The target is dihydroneopterin aldolase from Sphingomonadales, an enzyme of folate biosynthesis. Its site here combines a strand and loop running from Asp19 to Pro34 with a helix end and loop around Gln74 to Arg77. The binder is an antibody Fv, numbered sequentially along each chain. All structures and binding effects below came from computational prediction, with nothing measured at the bench.

Target sequence: MVPDRLKVRQSRILLDSLDVMTDIGFHEFEVGNPQRLLVTVEIWLEDVAPPADDDHGSAWNYDFLRSEVVRIAQERRYNLQETLVHAIFDRVAASRGVKALRVRSVKPDIYPDAAGVGVEIASYSGRSPE

Starting Fv, the initial lead: VH: QVQLQESGPGLVAPSQSLSITCTVSGFSLTGSHVNWVRQPPGKGLEWLGMIRYDGNTYYNSALKSRLSISKDNSKSQVFLKMNSLHTDDTARYYCARIGVLYPRYWGQGTTLTVSS VL: DIVLTQSPASLSASVGETVTITCRASGNIEKRLAWYQQKQGKSPQLLVYYASYLEDGVPSRFSGSGSGTQYSLKINSLQPDDFGSYYCQHASSSTSTFGGGTKLEIK

A model of the two together, with the target as the first chain:
């Protein structure tokens, strides 16, 4: 008996600010000097229905998502955050049940007066997918 | 899948030169760094040197005068050369792909015996 | 050049115990330290990198910690498969060195 105005319209998986050591950057001082990246992946699901029961087999595999982000970030060196972020995006976009996707990478240690600097891409326009 | 395999002469006389080849698959040498490490029988690990993705090389300072590391990106091969061998150079020699600063994938190693 | 002093050189412990292996650097290495396990007759396997990041697939009973010149590898609830040698390694963009190793024997 959920009123129509309160029916769930979106369901989202969030990997929030995963701390990953990376060999990234095109400056000579960056080569072979790992940098911390904070990687966020947001996945809007095509299926918004609640789980049929409290069963592990019905859940999205968060461990797989985390493992693939780490693998991609560390399988090679990258010159640009954009290249890394697009690689993660493409990998996740190949998964089943993905309605919309956003991927962000942030270098948190670059500026003492900023929380970070980074790159973000999304499969949708605006603040959230419709 | 990432694989590294060392191949070398096995037995070499003192004062001669060593050449070991590391053949890699599952990754590109243009995107990765490769370490060389050795282990004498019953002893610990000793870093020999590295070749970076861009071809620059760095060596253990104690061995630098005798070592040379090179690669052929198109053949997926990395080469270790060592001159003026002594019996103390008897060891298992490994190549390893660096993940983030540290060797993550190792070959199984090849044994070099330096004996007259 | 950085020198790593690893202790103890050997250690005996029982299954189920918790052990700690230490690695001391001759200068500040800013957490640029990794830990390896080597079973007899096998290649080394990475356990921990950048002092505290656990390599994927390594059991969570392994943990690394430390900063500056002092670093530790902790193994909770030892299993029979944990027997072997352990090495710390420092690496910069241009140099690297290993600690002397710790042989872990199960009583």
């Amino acid at each position: 008996m959920v009123p129509d105005r309160l029916k769930v319209r979106q369901s989202r998986i969030l990997l929030d600010s995963l701390d990953v050591m990376t060999d990234i950057g095109f400056h000579e001082f960056e080569v072979g000097n790992p940098q911390r990246l904070l990687v966020t992946v947001e996945i809007w699901l095509e299926d918004v229905a609640p789980p049929a029961d409290d069963d592990h087999g019905s859940a999205w595999n968060y461990d797989f998502l985390r493992s693939e982000v780490v693998r991609i970030a560390q399988e090679r060196r990258y010159n640009l955050q954009e290249t890394l972020v697009h690689a993660i995006f493409d990998r996740v976009a190949a998964s089943r049940g993905v309605k919309a996707l956003r991927v962000r990478s942030v270098k948190p240690d670059i500026y003492p007066d900023a929380a970070g600097v980074g790159v973000e891409i999304a499969s949708y326009s605006g603040r959230s997918p419709e | 899948q990432v694989q590294l395999q060392e191949s070398g002469p096995g037995l070499v006389a003192p004062s001669q030169s060593l050449s070991i080849t590391c053949t890699v698959s599952g990754f590109s040498l243009t995107g990765s760094h490769v370490n060389w490490v050795r282990q004498p029988p019953g002893k610990g690990l000793e870093w020999l040197g590295m070749i970076r993705y861009d071809g620059n090389t760095y060596y253990n300072s104690a061995l630098k005068s005798r070592l040379s590391i090179s690669k052929d990106n198109s053949k997926s091969q990395v080469f270790l050369k060592m001159n003026s061998l002594h019996t103390d150079d008897t060891a298992r020699y490994y190549c390893a792909r660096i993940g983030v600063l540290y060797p993550r994938y190792w070959g199984q190693g090849t044994t070099l015996t330096v004996s007259s | 050049d950085i020198v790593l002093t690893q202790s103890p050189a050997s250690l005996s412990a029982s299954v189920g115990e918790t052990v700690t292996i230490t690695c001391r650097a001759s200068g500040n290495i800013e957490k640029r330290l990794a830990w390896y396990q080597q079973k007899q007759g096998k290649s080394p396997q990475l356990l921990v990198y950048y002092a505290s990041y656990l390599e994927d697939g390594v059991p969570s009973r392994f943990s690394g910690s430390g900063s500056g010149t002092q670093y530790s590898l902790k193994i909770n609830s030892l299993q029979p498969d944990d027997f072997g040698s352990y090495y710390c390694q420092h690496a910069s963009s241009s140099t690297s060195t290993f600690g002397g190793g710790t042989k872990l024997e199960i009583k």

The first mutant was light Y49H + S93L. Framework Tyr49 had hydrogen-bonded to target Gln74, and Ser93 had rested against target Gly32. The pair was computed to be strongly unfavorable. No reliable pose emerged, so there were no new contacts to read. A shorter histidine may have missed Gln74, or leucine may have crowded the loop.

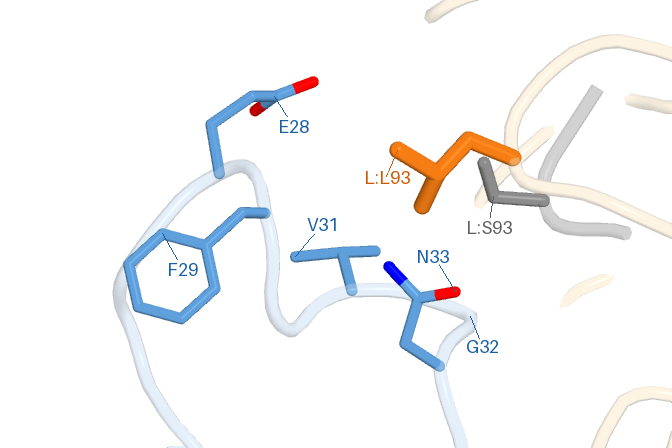
Light S93L near target Val31, Gly32 and Asn33, with the old side chain gray, the new one orange and target residues blue. In every panel, a dashed line is a polar contact in that particular model; the text follows the consensus of the predictions, so the two can differ.

Next came heavy R104Y + light R32K. Heavy Arg104 had hydrogen-bonded to target Gln74, while light Arg32 only grazed target Asn33. This mutant was inferior by the score. Tyr104 bonded to the backbone of target Glu75 instead, and Lys32 stayed marginal. Losing the Gln74 bond was a plausible cost, although neither mutation was tested alone.

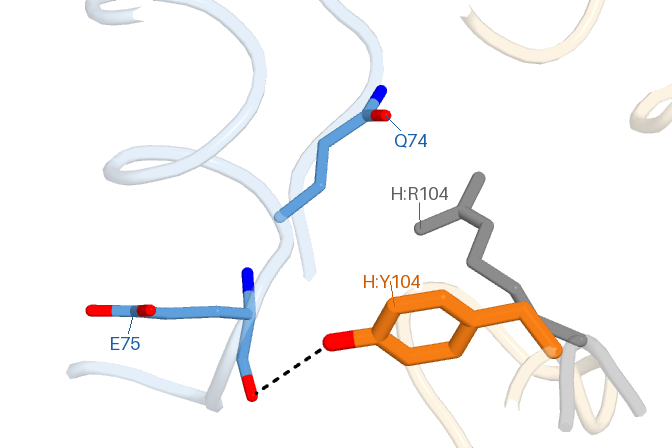
Heavy R104Y beside target Gln74 and Glu75.

Heavy H33T replaced a histidine that hydrogen-bonded to target Asp23. The score was essentially unchanged, and the lead stayed. Threonine made no stable contact, heavy Gly31 lost its backbone bond to target Arg77, and heavy Arg52 lost target Glu28 and Val31. The contacts did not explain why these losses were tolerated.

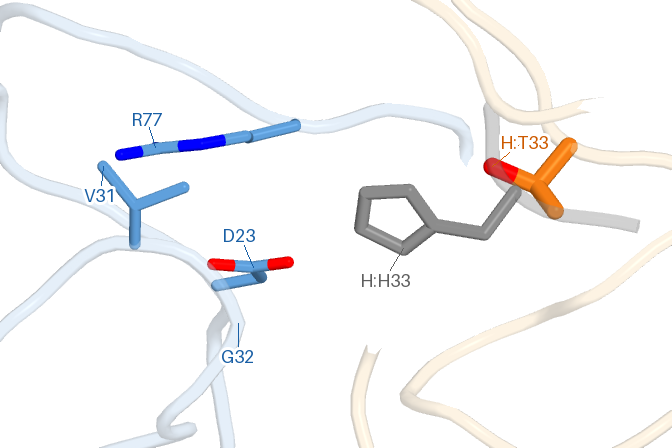
Heavy H33T with target Asp23, Val31, Gly32 and Arg77.

Heavy V100M changed a CDR-H3 valine nestled among target Met21, Thr22, Pro34 and Gln74. It was far inferior by the score, and the complex could not be modelled with confidence. A compact, branched side chain probably suited this spot better than long, flexible methionine.

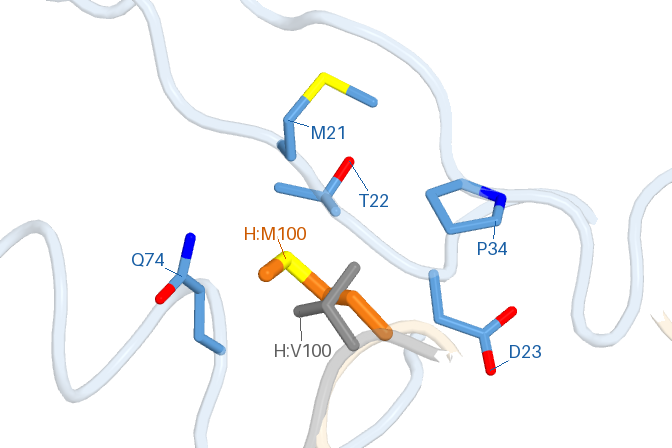
Heavy V100M among target Met21, Thr22, Pro34 and Gln74.

In heavy G31Y + light Y53R, the glycine had shared a backbone hydrogen bond with target Arg77. The tyrosine had hydrogen-bonded to target Asp19 and lain against both Asp19 and Met21. The combination was computed to be favorable and became the current lead.

Heavy Tyr31 kept the backbone bond and added packing on target Arg76. Light Arg53 formed a salt bridge with Asp19, bonded to its backbone and still touched Met21. Both made chemical sense, since an aromatic ring can lie along an arginine and a positive charge complements aspartate, but the credit could not be divided.

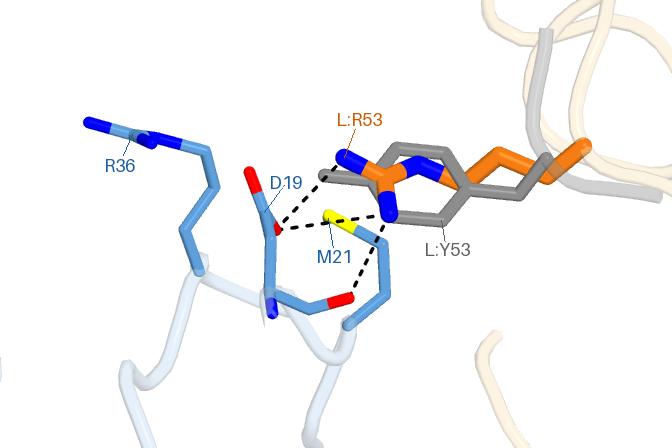
Light Y53R with target Asp19, Met21 and Arg36.

On that background came heavy V100M + light Y50W. In the current lead, both old residues touched target Met21 and Pro34, and the valine also reached Gln74. The result was inferior by the score. Met100 kept those contacts and added target Thr22, while Trp50 had the same partners as tyrosine. The contact pattern gave no clear cause, though two larger side chains may have fitted the shared patch less well.

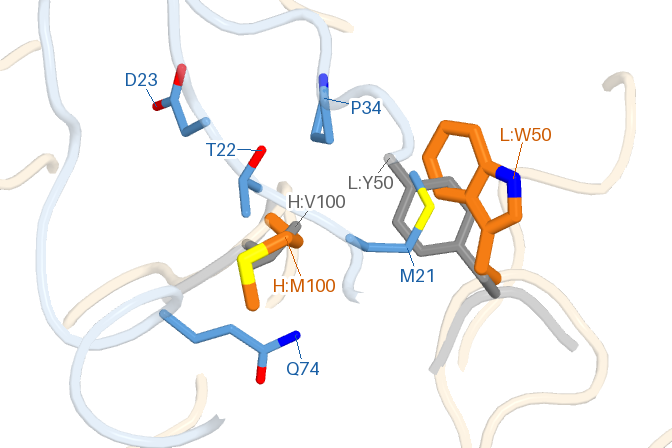
Heavy V100M + light Y50W around target Met21, Thr22, Pro34 and Gln74.

Light Y50F removed only the hydroxyl from the ring lying on target Met21 and Pro34. This mutant was superior by the score and took over as the current lead. Phenylalanine kept both contacts, and heavy Val100 regained its contact with target Thr22. The nonpolar patch apparently preferred a plain ring, perhaps because the hydroxyl had no good partner there.

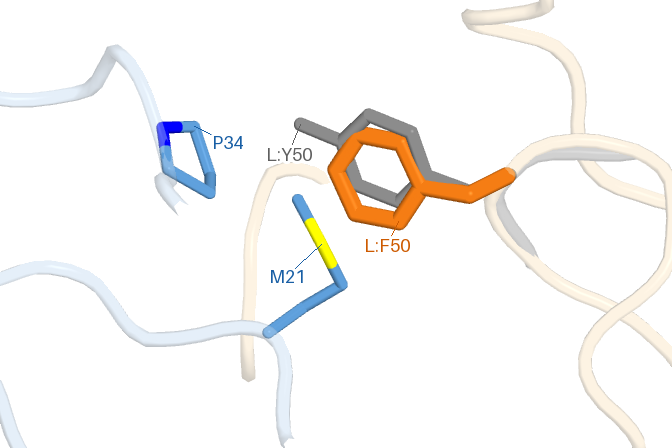
Light Y50F against target Met21 and Pro34.

Heavy G99E + light S94E altered a glycine that just brushed target Gln74 and a serine with no consistent target contact. The computed effect was neutral, and neither mutation was kept. Heavy Glu99 lay against target Glu75, where like charges may have offset the extra packing. Light Glu94 still found no partner.

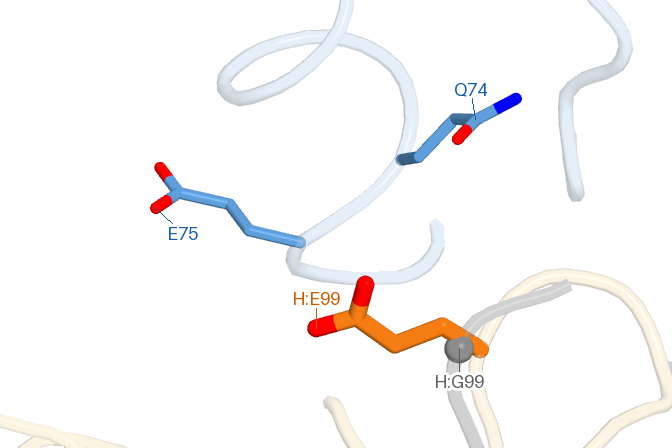
Heavy G99E near target Gln74 and Glu75.

Heavy R97K + light R53A changed two arginines. Heavy Arg97 had leaned on target Glu75 and bonded to its backbone, while light Arg53 had engaged target Asp19 and Met21. The pair was computed to be unfavorable. Lys97 preserved the backbone bond without the packing, and Ala53 lost its hold on the target. The missing salt bridge was a likely contributor, though the lysine may also have cost something.

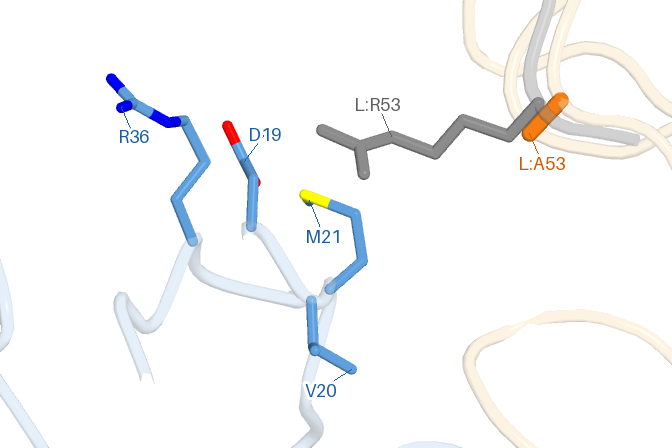
Light R53A with target Asp19, Val20, Met21 and Arg36.

Heavy L101Q swapped out a leucine resting on target Pro34. It scored level with the current lead and was not carried forward. Glutamine maintained that contact and added a hydrogen bond to the backbone of target Gly32. The new bond may have just paid for taking a polar group out of water.

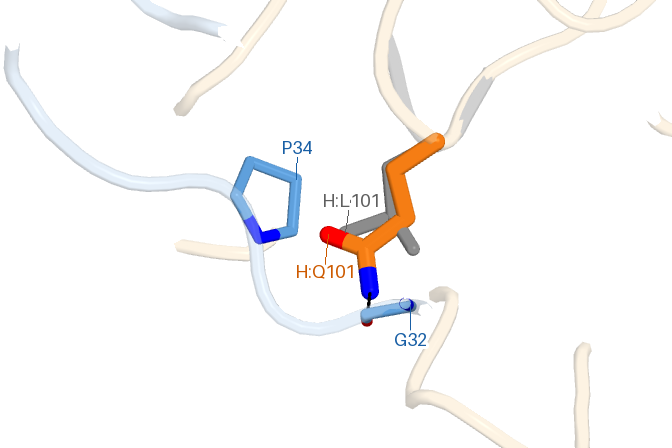
Heavy L101Q beside target Gly32 and Pro34.

Heavy R97F + light R53Y put aromatic rings in place of the arginines that held target Glu75 and Asp19, respectively. By the score, this mutant was inferior. Phe97 packed on Glu75 but could not bond to its backbone. Tyr53 hydrogen-bonded to Asp19 and touched it and Met21, without a salt bridge. Light Asp56 gained a bond to target Ser67, which apparently did not make up for the lost arginine interactions.

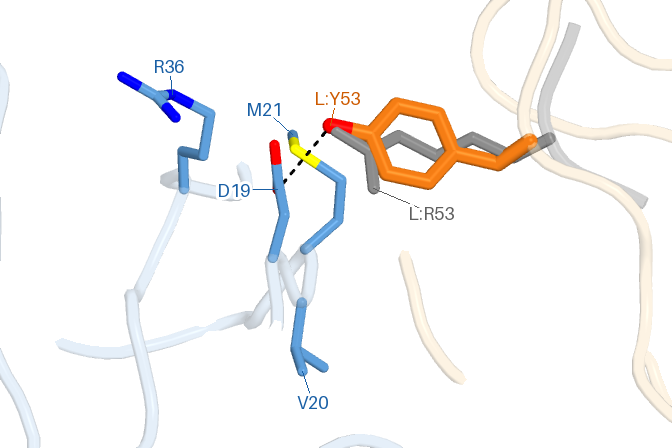
Light R53Y with target Asp19, Val20, Met21 and Arg36.

Heavy Y53L + V100S involved two packing residues. Heavy Tyr53 had spanned target Val31 and Arg77, and Val100 had sat among target Met21, Thr22, Pro34 and Gln74. The computed effect was very unfavorable. Leu53 retained only Arg77, Ser100 scarcely reached its four neighbors, and the Fv moved on the target. Thinning two nonpolar contacts at once probably left the pose poorly supported.

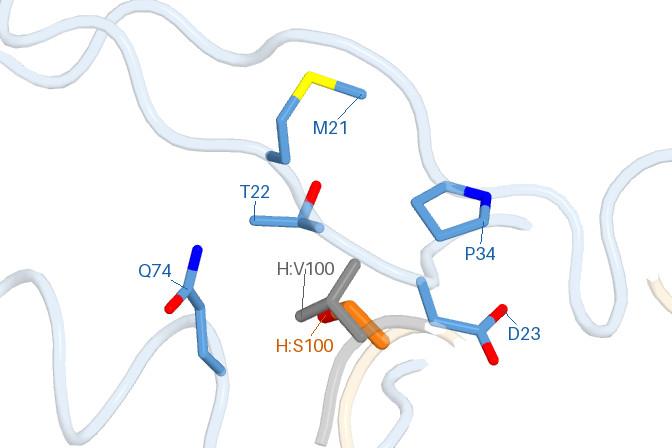
Heavy V100S among target Met21, Thr22, Pro34 and Gln74.

With heavy R97Y + light Y49R, the residues replaced were the arginine gripping target Glu75 and the tyrosine bonded to target Gln74. The mutant was inferior by a wide margin and gave no trustworthy pose. Disturbing two neighboring polar anchors may have been too much, but their separate roles remained unresolved.

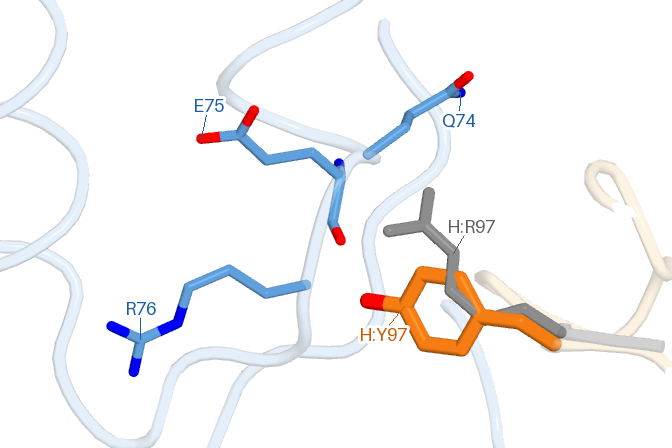
Heavy R97Y, overlaid on the current lead's pose, near target Gln74, Glu75 and Arg76.

Heavy Y31G + light F50Y restored two starting residues. Heavy Tyr31 had touched target Arg76 and the Arg77 backbone, and light Phe50 had covered target Met21 and Pro34. The reversion was computed to be unfavorable. Gly31 kept only the backbone bond, Tyr50 kept only Met21, and heavy Val100 lost target Thr22. This fitted the earlier benefit of Phe50 without establishing how much Tyr31 contributed.

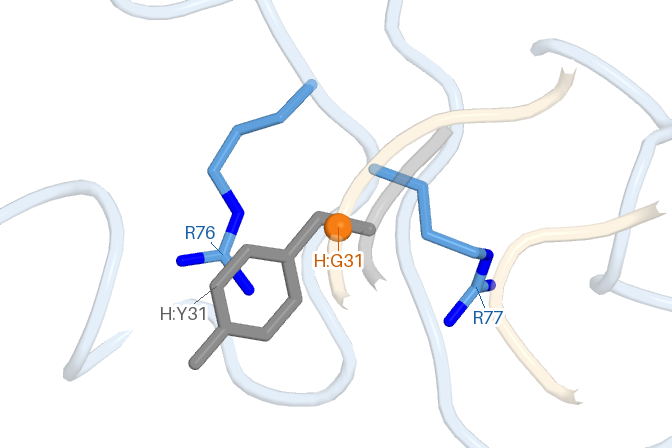
Heavy Y31G beside target Arg76 and Arg77.

Heavy Y53M changed, on its own, the tyrosine between target Val31 and Arg77. It came out inferior by the score. Like leucine, methionine held only Arg77. Heavy Arg52 also lost its salt bridge to target Glu28, while heavy Asp54 no longer sat near that like charge. The broad ring probably bridged the two target segments and helped position CDR-H2.

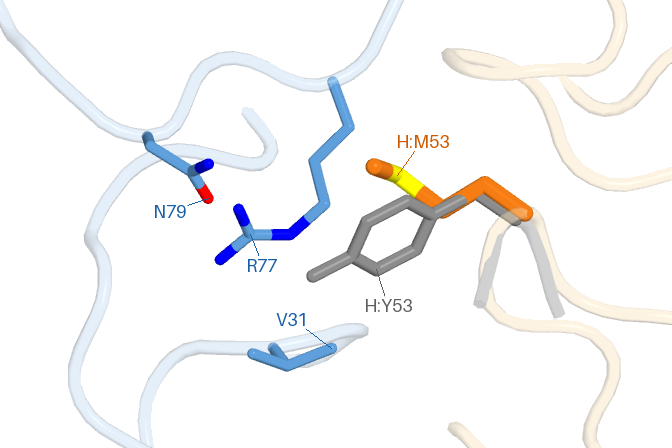
Heavy Y53M with target Val31, Arg77 and Asn79.

The best design overall carried heavy G31Y + light Y50F + light Y53R and was far superior to the start by the score. Its predicted interface, which also included a salt bridge from light Asp56 to target Arg66, was of moderate confidence.

Final Fv: VH: QVQLQESGPGLVAPSQSLSITCTVSGFSLTYSHVNWVRQPPGKGLEWLGMIRYDGNTYYNSALKSRLSISKDNSKSQVFLKMNSLHTDDTARYYCARIGVLYPRYWGQGTTLTVSS VL: DIVLTQSPASLSASVGETVTITCRASGNIEKRLAWYQQKQGKSPQLLVYFASRLEDGVPSRFSGSGSGTQYSLKINSLQPDDFGSYYCQHASSSTSTFGGGTKLEIK

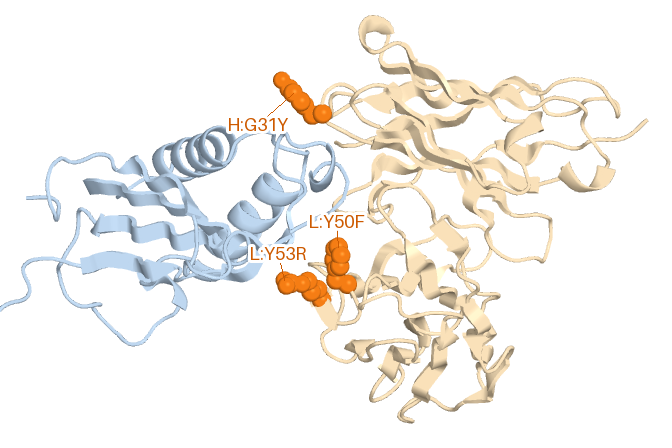
The final complex, with the target pale blue, the binder pale orange and side chains that differ from the start as orange spheres.

For this target, the predictions favored close nonpolar packing on its Met21 and Pro34, supplied by a compact valine at heavy 100 and phenylalanine at light 50. They also favored tyrosine at heavy 53, spanning target Val31 and Arg77. On evidence from paired mutations, the better designs had arginine at light 53 facing target Asp19 and tyrosine at heavy 31 against target Arg76. They also kept heavy Arg97, heavy Arg104 and light Tyr49 as hydrogen-bond partners for target Gln74 and Glu75.

Heavy 33, 99 and 101 and light 94 accepted the substitutions tried, with no computed gain. The predictions argued against lengthening heavy 100, replacing the heavy 53 ring with an aliphatic chain, and combinations that stripped polar partners from target Asp19, Gln74 or Glu75.